The target was a nitroreductase family deazaflavin-dependent oxidoreductase from Nocardia.

Target sequence: MSGPGAKFLAPVVPFWVVLETTGRHSGQPRRKPLARGITEGTQMLLVSVHGRRADWVRNIEADPRVRLRTGLRWRSGIASVEPLTPQQLERFNDYVRSAASRFAMDGTEQVLVRIDTNSSAR

Starting nanobody (VHH), numbered sequentially along the chain: EVQLVESGGGVVQPGGSLRLSCAASGSIGDILAMAWYRQAPGKQRELVALIASGGITVSADSVKGRFTISRVNAKDTVYLQMNSLRPEDTALYYCYMDIFRDDDPYFYWGQGTLVTVSS

Predicted structure:
């Protein structure tokens, strides 16, 4: 049970997801690992603790078409950016809440990113 | 390529303590997280504790307050301090590592170290 991508993995939920955005300057795909957020039906909710300073958020604001990898499967989706409220943050796992608290800064608006995936009927 | 080697397992009485360690070697790249999973006979492998880059930790509810994951800064070694051990903690404990390299995630497992809690 060693080596990259070994097939002996137990059924575990990956802690990280990979988000692919379109680079706003290059037009090229950009992939970034992000902490898994909340799944709500066809939507995945993610947090940017650095808000709109994060390149992946800026890319979304320029082109909201994204791909999201949860485990071994990619799904296309449309992303939107919303303010992060304390009530929304309380729904996230311990890691996300700790990261948000640790990187809280005066004047920095942390954001919620909502991804509506195309793999479900709309 | 990355290799993970666990150590520190053994037999201990209920209420006892053990410290597991896991050393990573090879072409590691950017570590996203290191973690401990466990698997008891006939059961699914489950997350015990995880430490992400930057030092933030997550633990299973069943071990909160008893187990502590830690990582030595600037080293590719992770520890699991297990206190107040119970018979239901008996399992094979696996080290796990997530990395991000060349625009993709990679993950690795150790071979496991056995922890037995019995009288």

All structures and effects on binding described here were computed, and none was measured.

## Variant 1: A52T

The first swap replaced Ala52, in the nanobody's CDR2, with the larger, β-branched threonine. The starting design could not be placed reliably on the target, so Ala52 had no assignable partners. The swap was predicted to diminish binding. The variant's placement was also uncertain, leaving no structural explanation, and the starting design remained the current lead.

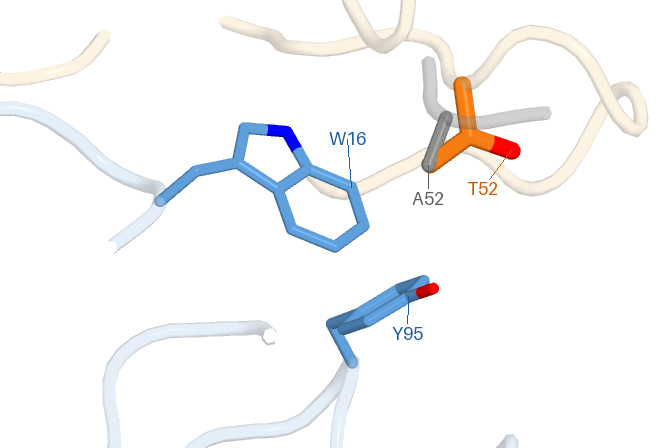
The A52T swap, with the old side chain in gray, the new one in orange, and target residues Trp16 and Tyr95 in blue. Here and below, any dashes link polar atoms that lie close in one sampled model; only those that persist from model to model count as bonds in the text.

## Variant 2: F100I

In CDR3, F100I traded an aromatic ring, whose contacts were unknown at this stage, for a branched aliphatic side chain. The predicted effect was negative, and the swap was dropped. No dependable pose emerged to show why isoleucine served less well.

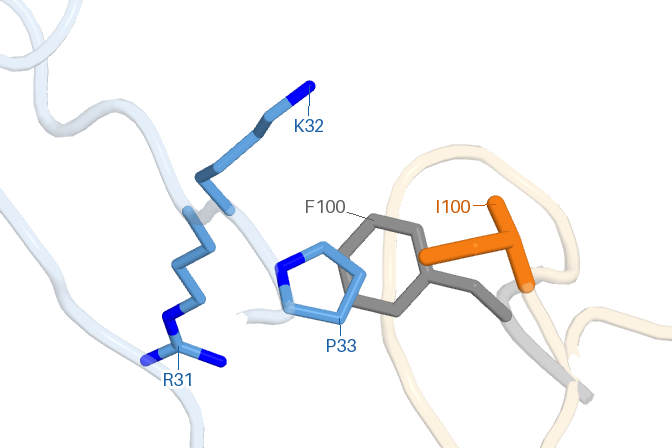
The F100I swap, shown with target residues Arg31, Lys32 and Pro33.

## Variant 3: F100L

The nanobody's Phe100, still without defined partners, was next changed to leucine, which branches one carbon farther from the backbone than isoleucine. This too was predicted to diminish binding, so phenylalanine stayed. The binding mode remained unresolved, but the two results together suggested that hydrophobicity alone was not enough here.

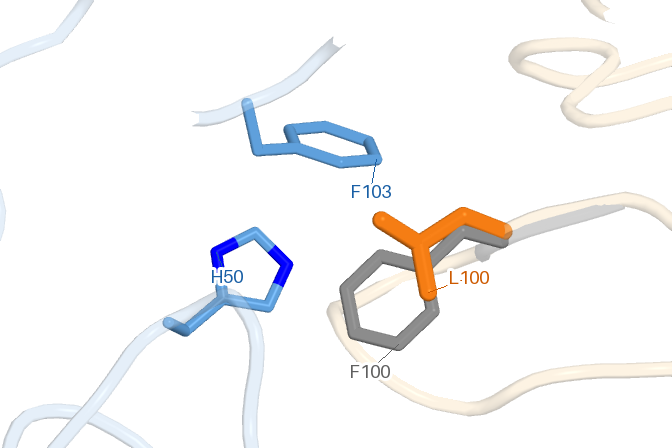
The F100L swap, with the old binder laid onto the new pose and target residues His50 and Phe103 drawn.

## Variant 4: Y108F

Y108F removed the hydroxyl from Tyr108, near the end of CDR3, another residue with no trustworthy contacts in the starting model. Predicted binding was essentially unchanged. The nanobody still lacked a well-defined position on the target, and the swap was not kept.

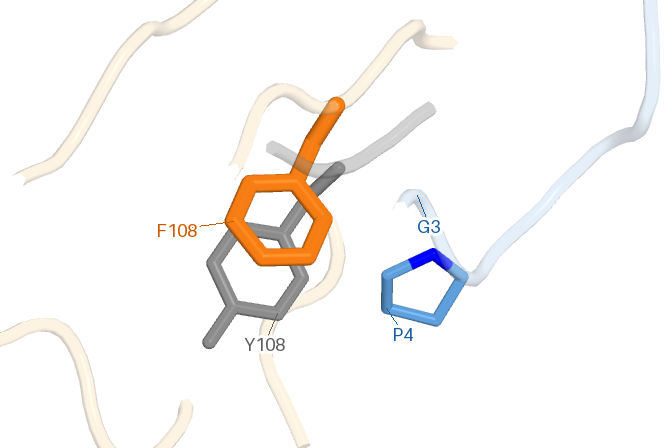
The Y108F swap, shown with target residues Gly3 and Pro4.

## Variant 5: Y108S

Y108S replaced the same tyrosine, its surroundings still uncertain, with a small polar serine. Again the predicted effect was neutral, and the current lead stood. Neither the ring nor its hydroxyl seemed to matter much in this background, although without a credible complex that was weak evidence.

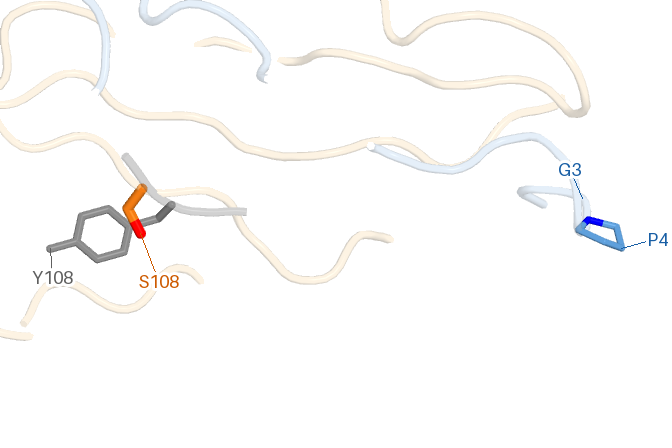
The Y108S swap, shown with target residues Gly3 and Pro4.

## Variant 6: D98E

D98E lengthened an acidic CDR3 side chain by one methylene while preserving its charge. As elsewhere in the starting design, no contacts could be assigned to Asp98. The swap was predicted to boost binding greatly, and this variant became the current lead.

The nanobody now took up a well-defined pose. Its Glu98 lay against the target's Pro14 and Phe15 and formed hydrogen bonds to the backbone of Phe15 and Trp16, where a target loop runs into a strand. A carboxylate is a good acceptor for backbone NH groups, but only at the proper distance and angle. The extra carbon probably supplied reach that aspartate lacked, anchoring CDR3 to this stretch of the target.

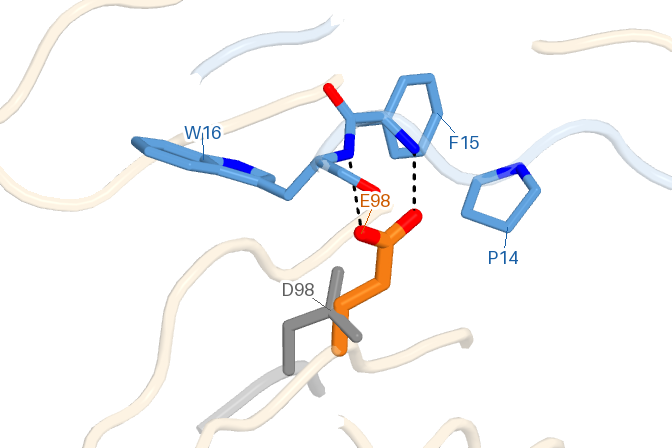
The D98E swap, shown with target residues Pro14, Phe15 and Trp16.

## Variant 7: P105D

With Glu98 in place, P105D put an aspartate where a CDR3 proline had rested against Val18 and Arg69, both on target strands. The predicted effect was strongly negative, and proline was retained.

The variant could no longer be positioned with confidence. An acid near the target's Arg69 might look attractive, but proline offers a nonpolar surface to Val18 and also restricts the loop's backbone. Losing either property could have been costly, as could adding more negative charge directly after the nanobody's Asp102, Asp103 and Asp104.

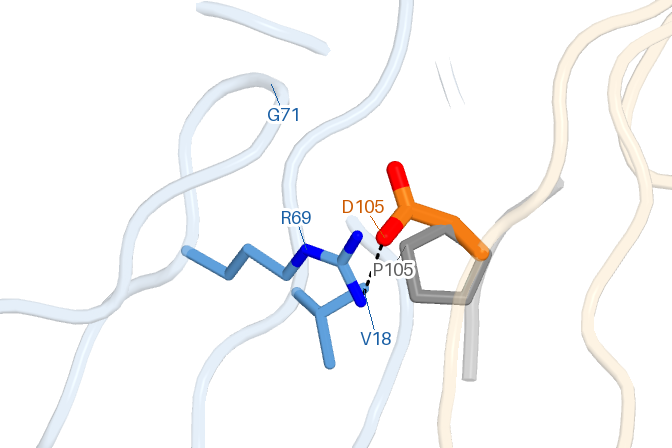
The P105D swap, shown with target residues Val18, Arg69 and Gly71.

## Variant 8: F100Q

F100Q introduced a polar amide into CDR3. In the current lead, the ring of Phe100 nestled among the target's Val18, Arg31 and Pro33. Glutamine was predicted to diminish binding sharply and was not carried forward.

The defined pose was lost as well. Valine, proline and the aliphatic stem of an arginine make a good seat for a phenyl ring, and glutamine would probably fill it poorly. Since isoleucine and leucine had also fallen short, albeit in the starting background, the ring's size and flat shape likely mattered along with its hydrophobicity.

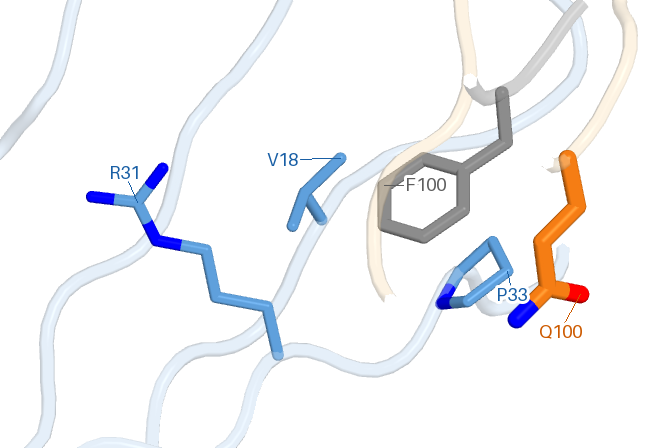
The F100Q swap, shown with target residues Val18, Arg31 and Pro33.

## Variant 9: D103L

D103L exchanged a CDR3 acid for a nonpolar residue of similar shape. Asp103 had leaned against the target's Arg31 and hydrogen-bonded to it through its own backbone. The swap had a negative predicted effect, leaving the current lead in place.

Leu103 preserved the backbone hydrogen bond but no longer packed against the arginine. An acidic side chain was presumably the better neighbor for that positive charge, even though Asp103 formed no salt bridge in the model.

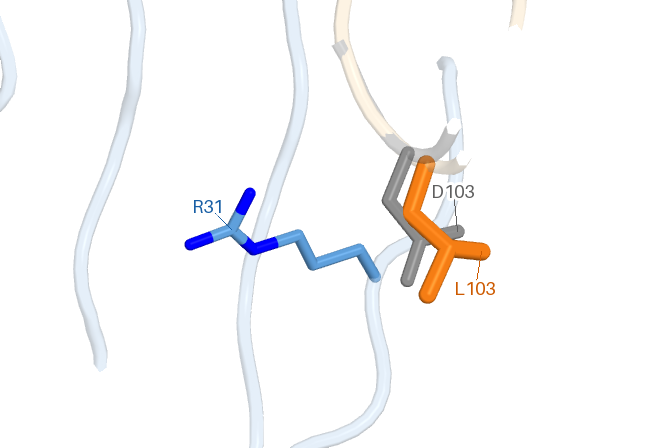
The D103L swap, shown with target residue Arg31.

## Variant 10: G54S

In CDR2, G54S added a small hydroxyl-bearing side chain to a residue whose only contact had been a backbone hydrogen bond to the target's Arg102. The predicted effect was positive, and the design carrying both D98E and G54S became the current lead.

Ser54 kept that bond, made a hydrogen bond to Tyr95 and packed against Phe103, all in a helical part of the target. Nearby, the nanobody's Ala33 and Ala52 came into contact with the target's Trp16, while its Leu32 gave up a backbone hydrogen bond to that tryptophan. The gain may have come from having a side chain to engage the helical surface, or from making the loop less flexible than glycine left it.

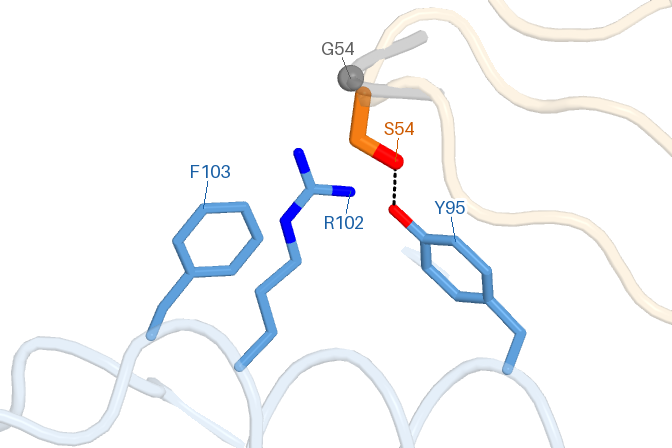
The G54S swap, shown with target residues Tyr95, Arg102 and Phe103.

## Variant 11: I56Y

I56Y placed a large aromatic residue in CDR2, where Ile56 had fitted among the target's helical residues Tyr95, Ser98, Ala99 and Arg102. This swap was predicted to diminish binding severely and was discarded.

Tyr56 touched only the target's Asp94 and Tyr95, and the nanobody shifted. Its Leu32 regained the backbone hydrogen bond to the target's Trp16, but its Ala33 left that tryptophan, and framework residues Tyr37 and Leu47 came away from the target's Phe15. Tyrosine was probably too long for the space isoleucine had occupied, so that accommodating it disturbed packing elsewhere.

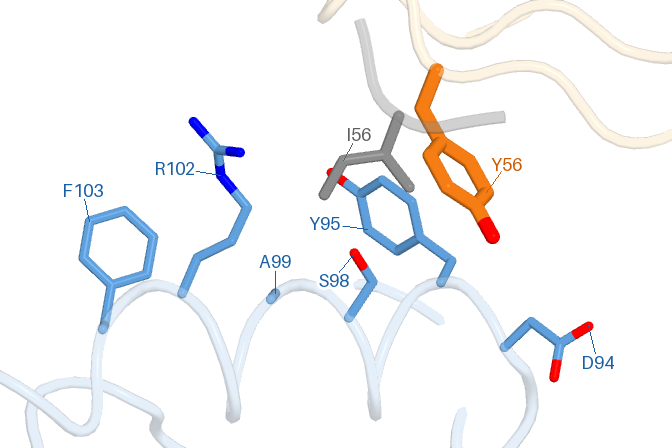
The I56Y swap, shown with target residues Asp94, Tyr95, Ser98, Ala99, Arg102 and Phe103.

## Variant 12: G55N

G55N substituted asparagine for a CDR2 glycine that only grazed the target's Arg102. There was no appreciable change in predicted binding, and glycine stayed. Asn55 made the same marginal contact, suggesting that a side chain here had little to engage.

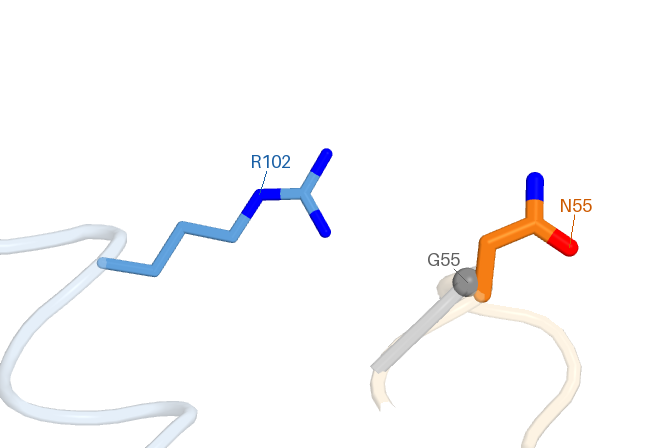
The G55N swap, shown with target residue Arg102.

## Variant 13: E98L

E98L replaced the CDR3 glutamate with leucine. Glu98 had been packing against the target's Pro14 and Phe15 while hydrogen-bonding to the main chain of Phe15 and Trp16. The predicted effect was large and negative, so the current lead was unchanged.

No reliable pose survived. Leucine offers nonpolar surface, but its side chain cannot accept hydrogen bonds. Taken with the shorter aspartate of the starting design, this suggested that the position needed both a polar tip and the length to deliver it.

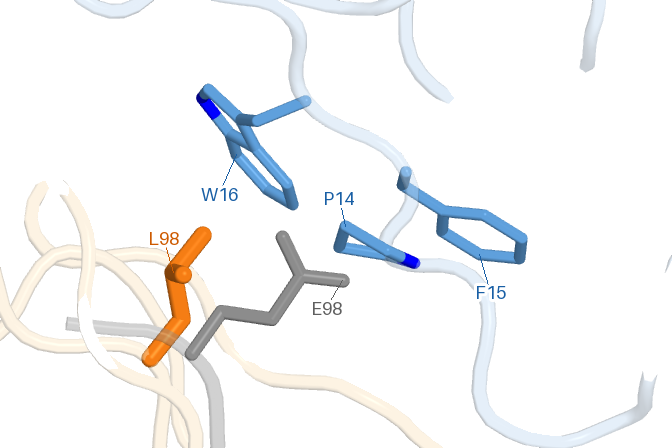
The E98L swap, shown with target residues Pro14, Phe15 and Trp16.

## Variant 14: S54Y

S54Y put a bulky ring in place of the CDR2 serine, which had hydrogen-bonded to the target's Tyr95, bonded through its backbone to Arg102 and touched Phe103. Predicted binding stayed about level, and serine was kept.

Tyr54 held on to the Arg102 and Phe103 contacts but lost the bond to Tyr95. As the pose shifted, the nanobody's Ser53 and Leu32 made backbone hydrogen bonds to the target's Tyr95 and Trp16, respectively, and its Tyr108 met the target's Ser2. The nanobody's Ala33 and Ala52 lost their packing against Trp16. These gains and losses apparently cancelled.

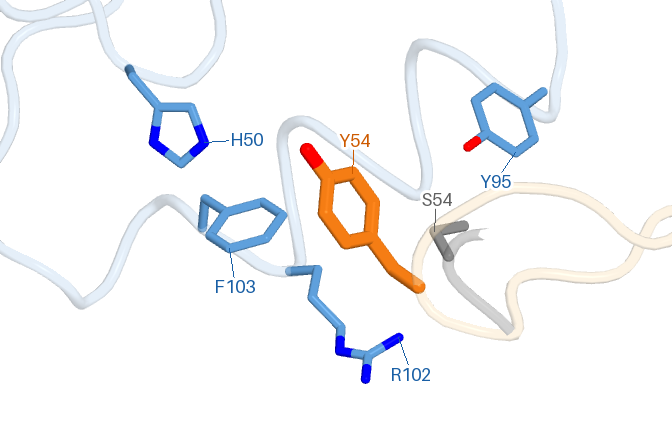
The S54Y swap, shown with target residues His50, Tyr95, Arg102 and Phe103.

## Variant 15: S54N

S54N changed the same serine, with its contacts to the target's Tyr95, Arg102 and Phe103, to a somewhat larger polar residue. The predicted effect was again neutral, and the current lead held.

Asn54 maintained the hydrogen bonds to Tyr95 and Arg102 but not the packing against Phe103, and the nanobody's Asp103 stopped packing against the target's Arg31. Serine, tyrosine and asparagine thus fared similarly with different contacts. Having a side chain at this position seemed to matter more than any particular interaction it made.

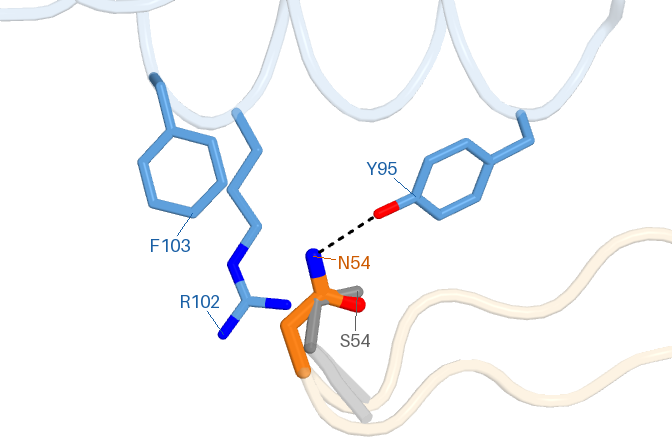
The S54N swap, shown with target residues Tyr95, Arg102 and Phe103.

## Variant 16: Y96W

At the base of CDR3, Y96W enlarged the aromatic side chain that lay against the target's Phe15. Tryptophan was predicted to diminish binding greatly, and the swap was not adopted.

Trp96 scarcely reached Phe15, and the nanobody moved. Its Tyr37 lost contact with Phe15, its Glu98 traded packing against the target's Pro14 for Trp16, and its Asp103 lost the backbone hydrogen bond to the target's Arg31. The broader indole probably did not fit the close arrangement of side chains around Phe15.

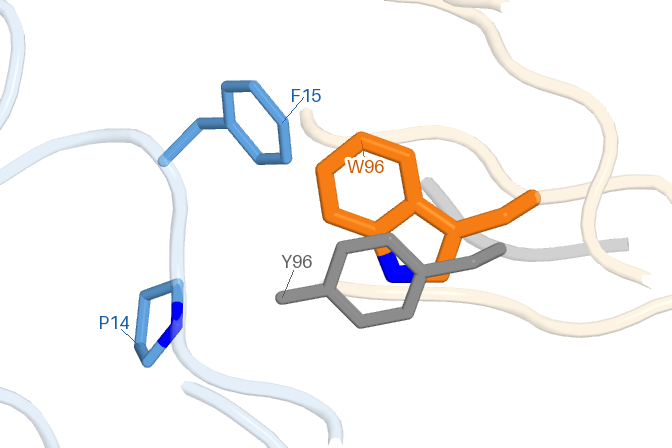
The Y96W swap, shown with target residues Pro14 and Phe15.

## The final design

The best design overall was variant 10, whose swaps D98E and G54S were together predicted to boost binding greatly over the start.

Final sequence: EVQLVESGGGVVQPGGSLRLSCAASGSIGDILAMAWYRQAPGKQRELVALIASSGITVSADSVKGRFTISRVNAKDTVYLQMNSLRPEDTALYYCYMEIFRDDDPYFYWGQGTLVTVSS

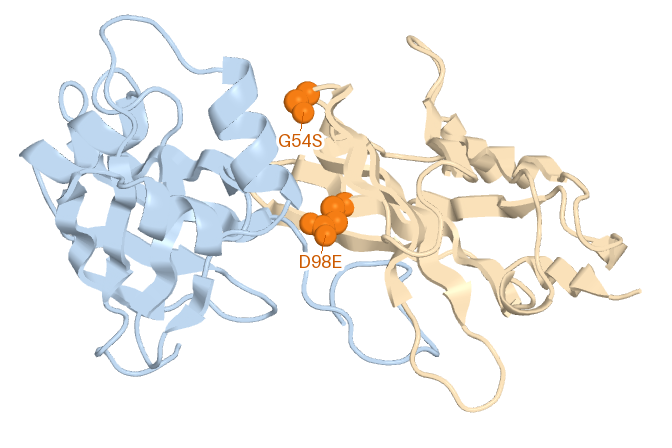
The whole final complex, with the target in pale blue, the nanobody in pale orange, and the side chains changed by D98E and G54S as orange spheres.

## What this target wants from a binder

The predictions favored a nanobody that enclosed the target's segment from Val12 to Trp16. Glutamate at binder position 98 was the clearest preference, apparently for its ability to reach and hydrogen-bond to the target backbone. Around it, the binder's Tyr37, Leu47, Leu50 and Tyr96 surrounded the target's Phe15, while its Leu32, Ala33 and Ala52 met Trp16. The binder's Phe107 and Trp109 covered the target's Pro14 and Val12, respectively.

On the target's strands, the predictions favored a CDR3 with an aromatic ring at 100, aspartate at 103 and proline at 105. The binder's Asp104 formed salt bridges to the target's Arg31 and Arg69, although no swap tested its contribution. On the helical patch, they favored a compact hydrophobic isoleucine at binder position 56 and a side chain at 54, where serine, asparagine and tyrosine served about equally.

The changes to avoid, by these predictions, were larger aromatics at binder positions 56 and 96, a shorter or nonpolar residue at 98, loss of the ring at 100, leucine at 103 and aspartate at 105. Threonine at 52 was also disfavored, though tested only in the starting design. Overall, the predictions favored small additions that reached nearby target groups while leaving the packing around the target's Phe15 intact.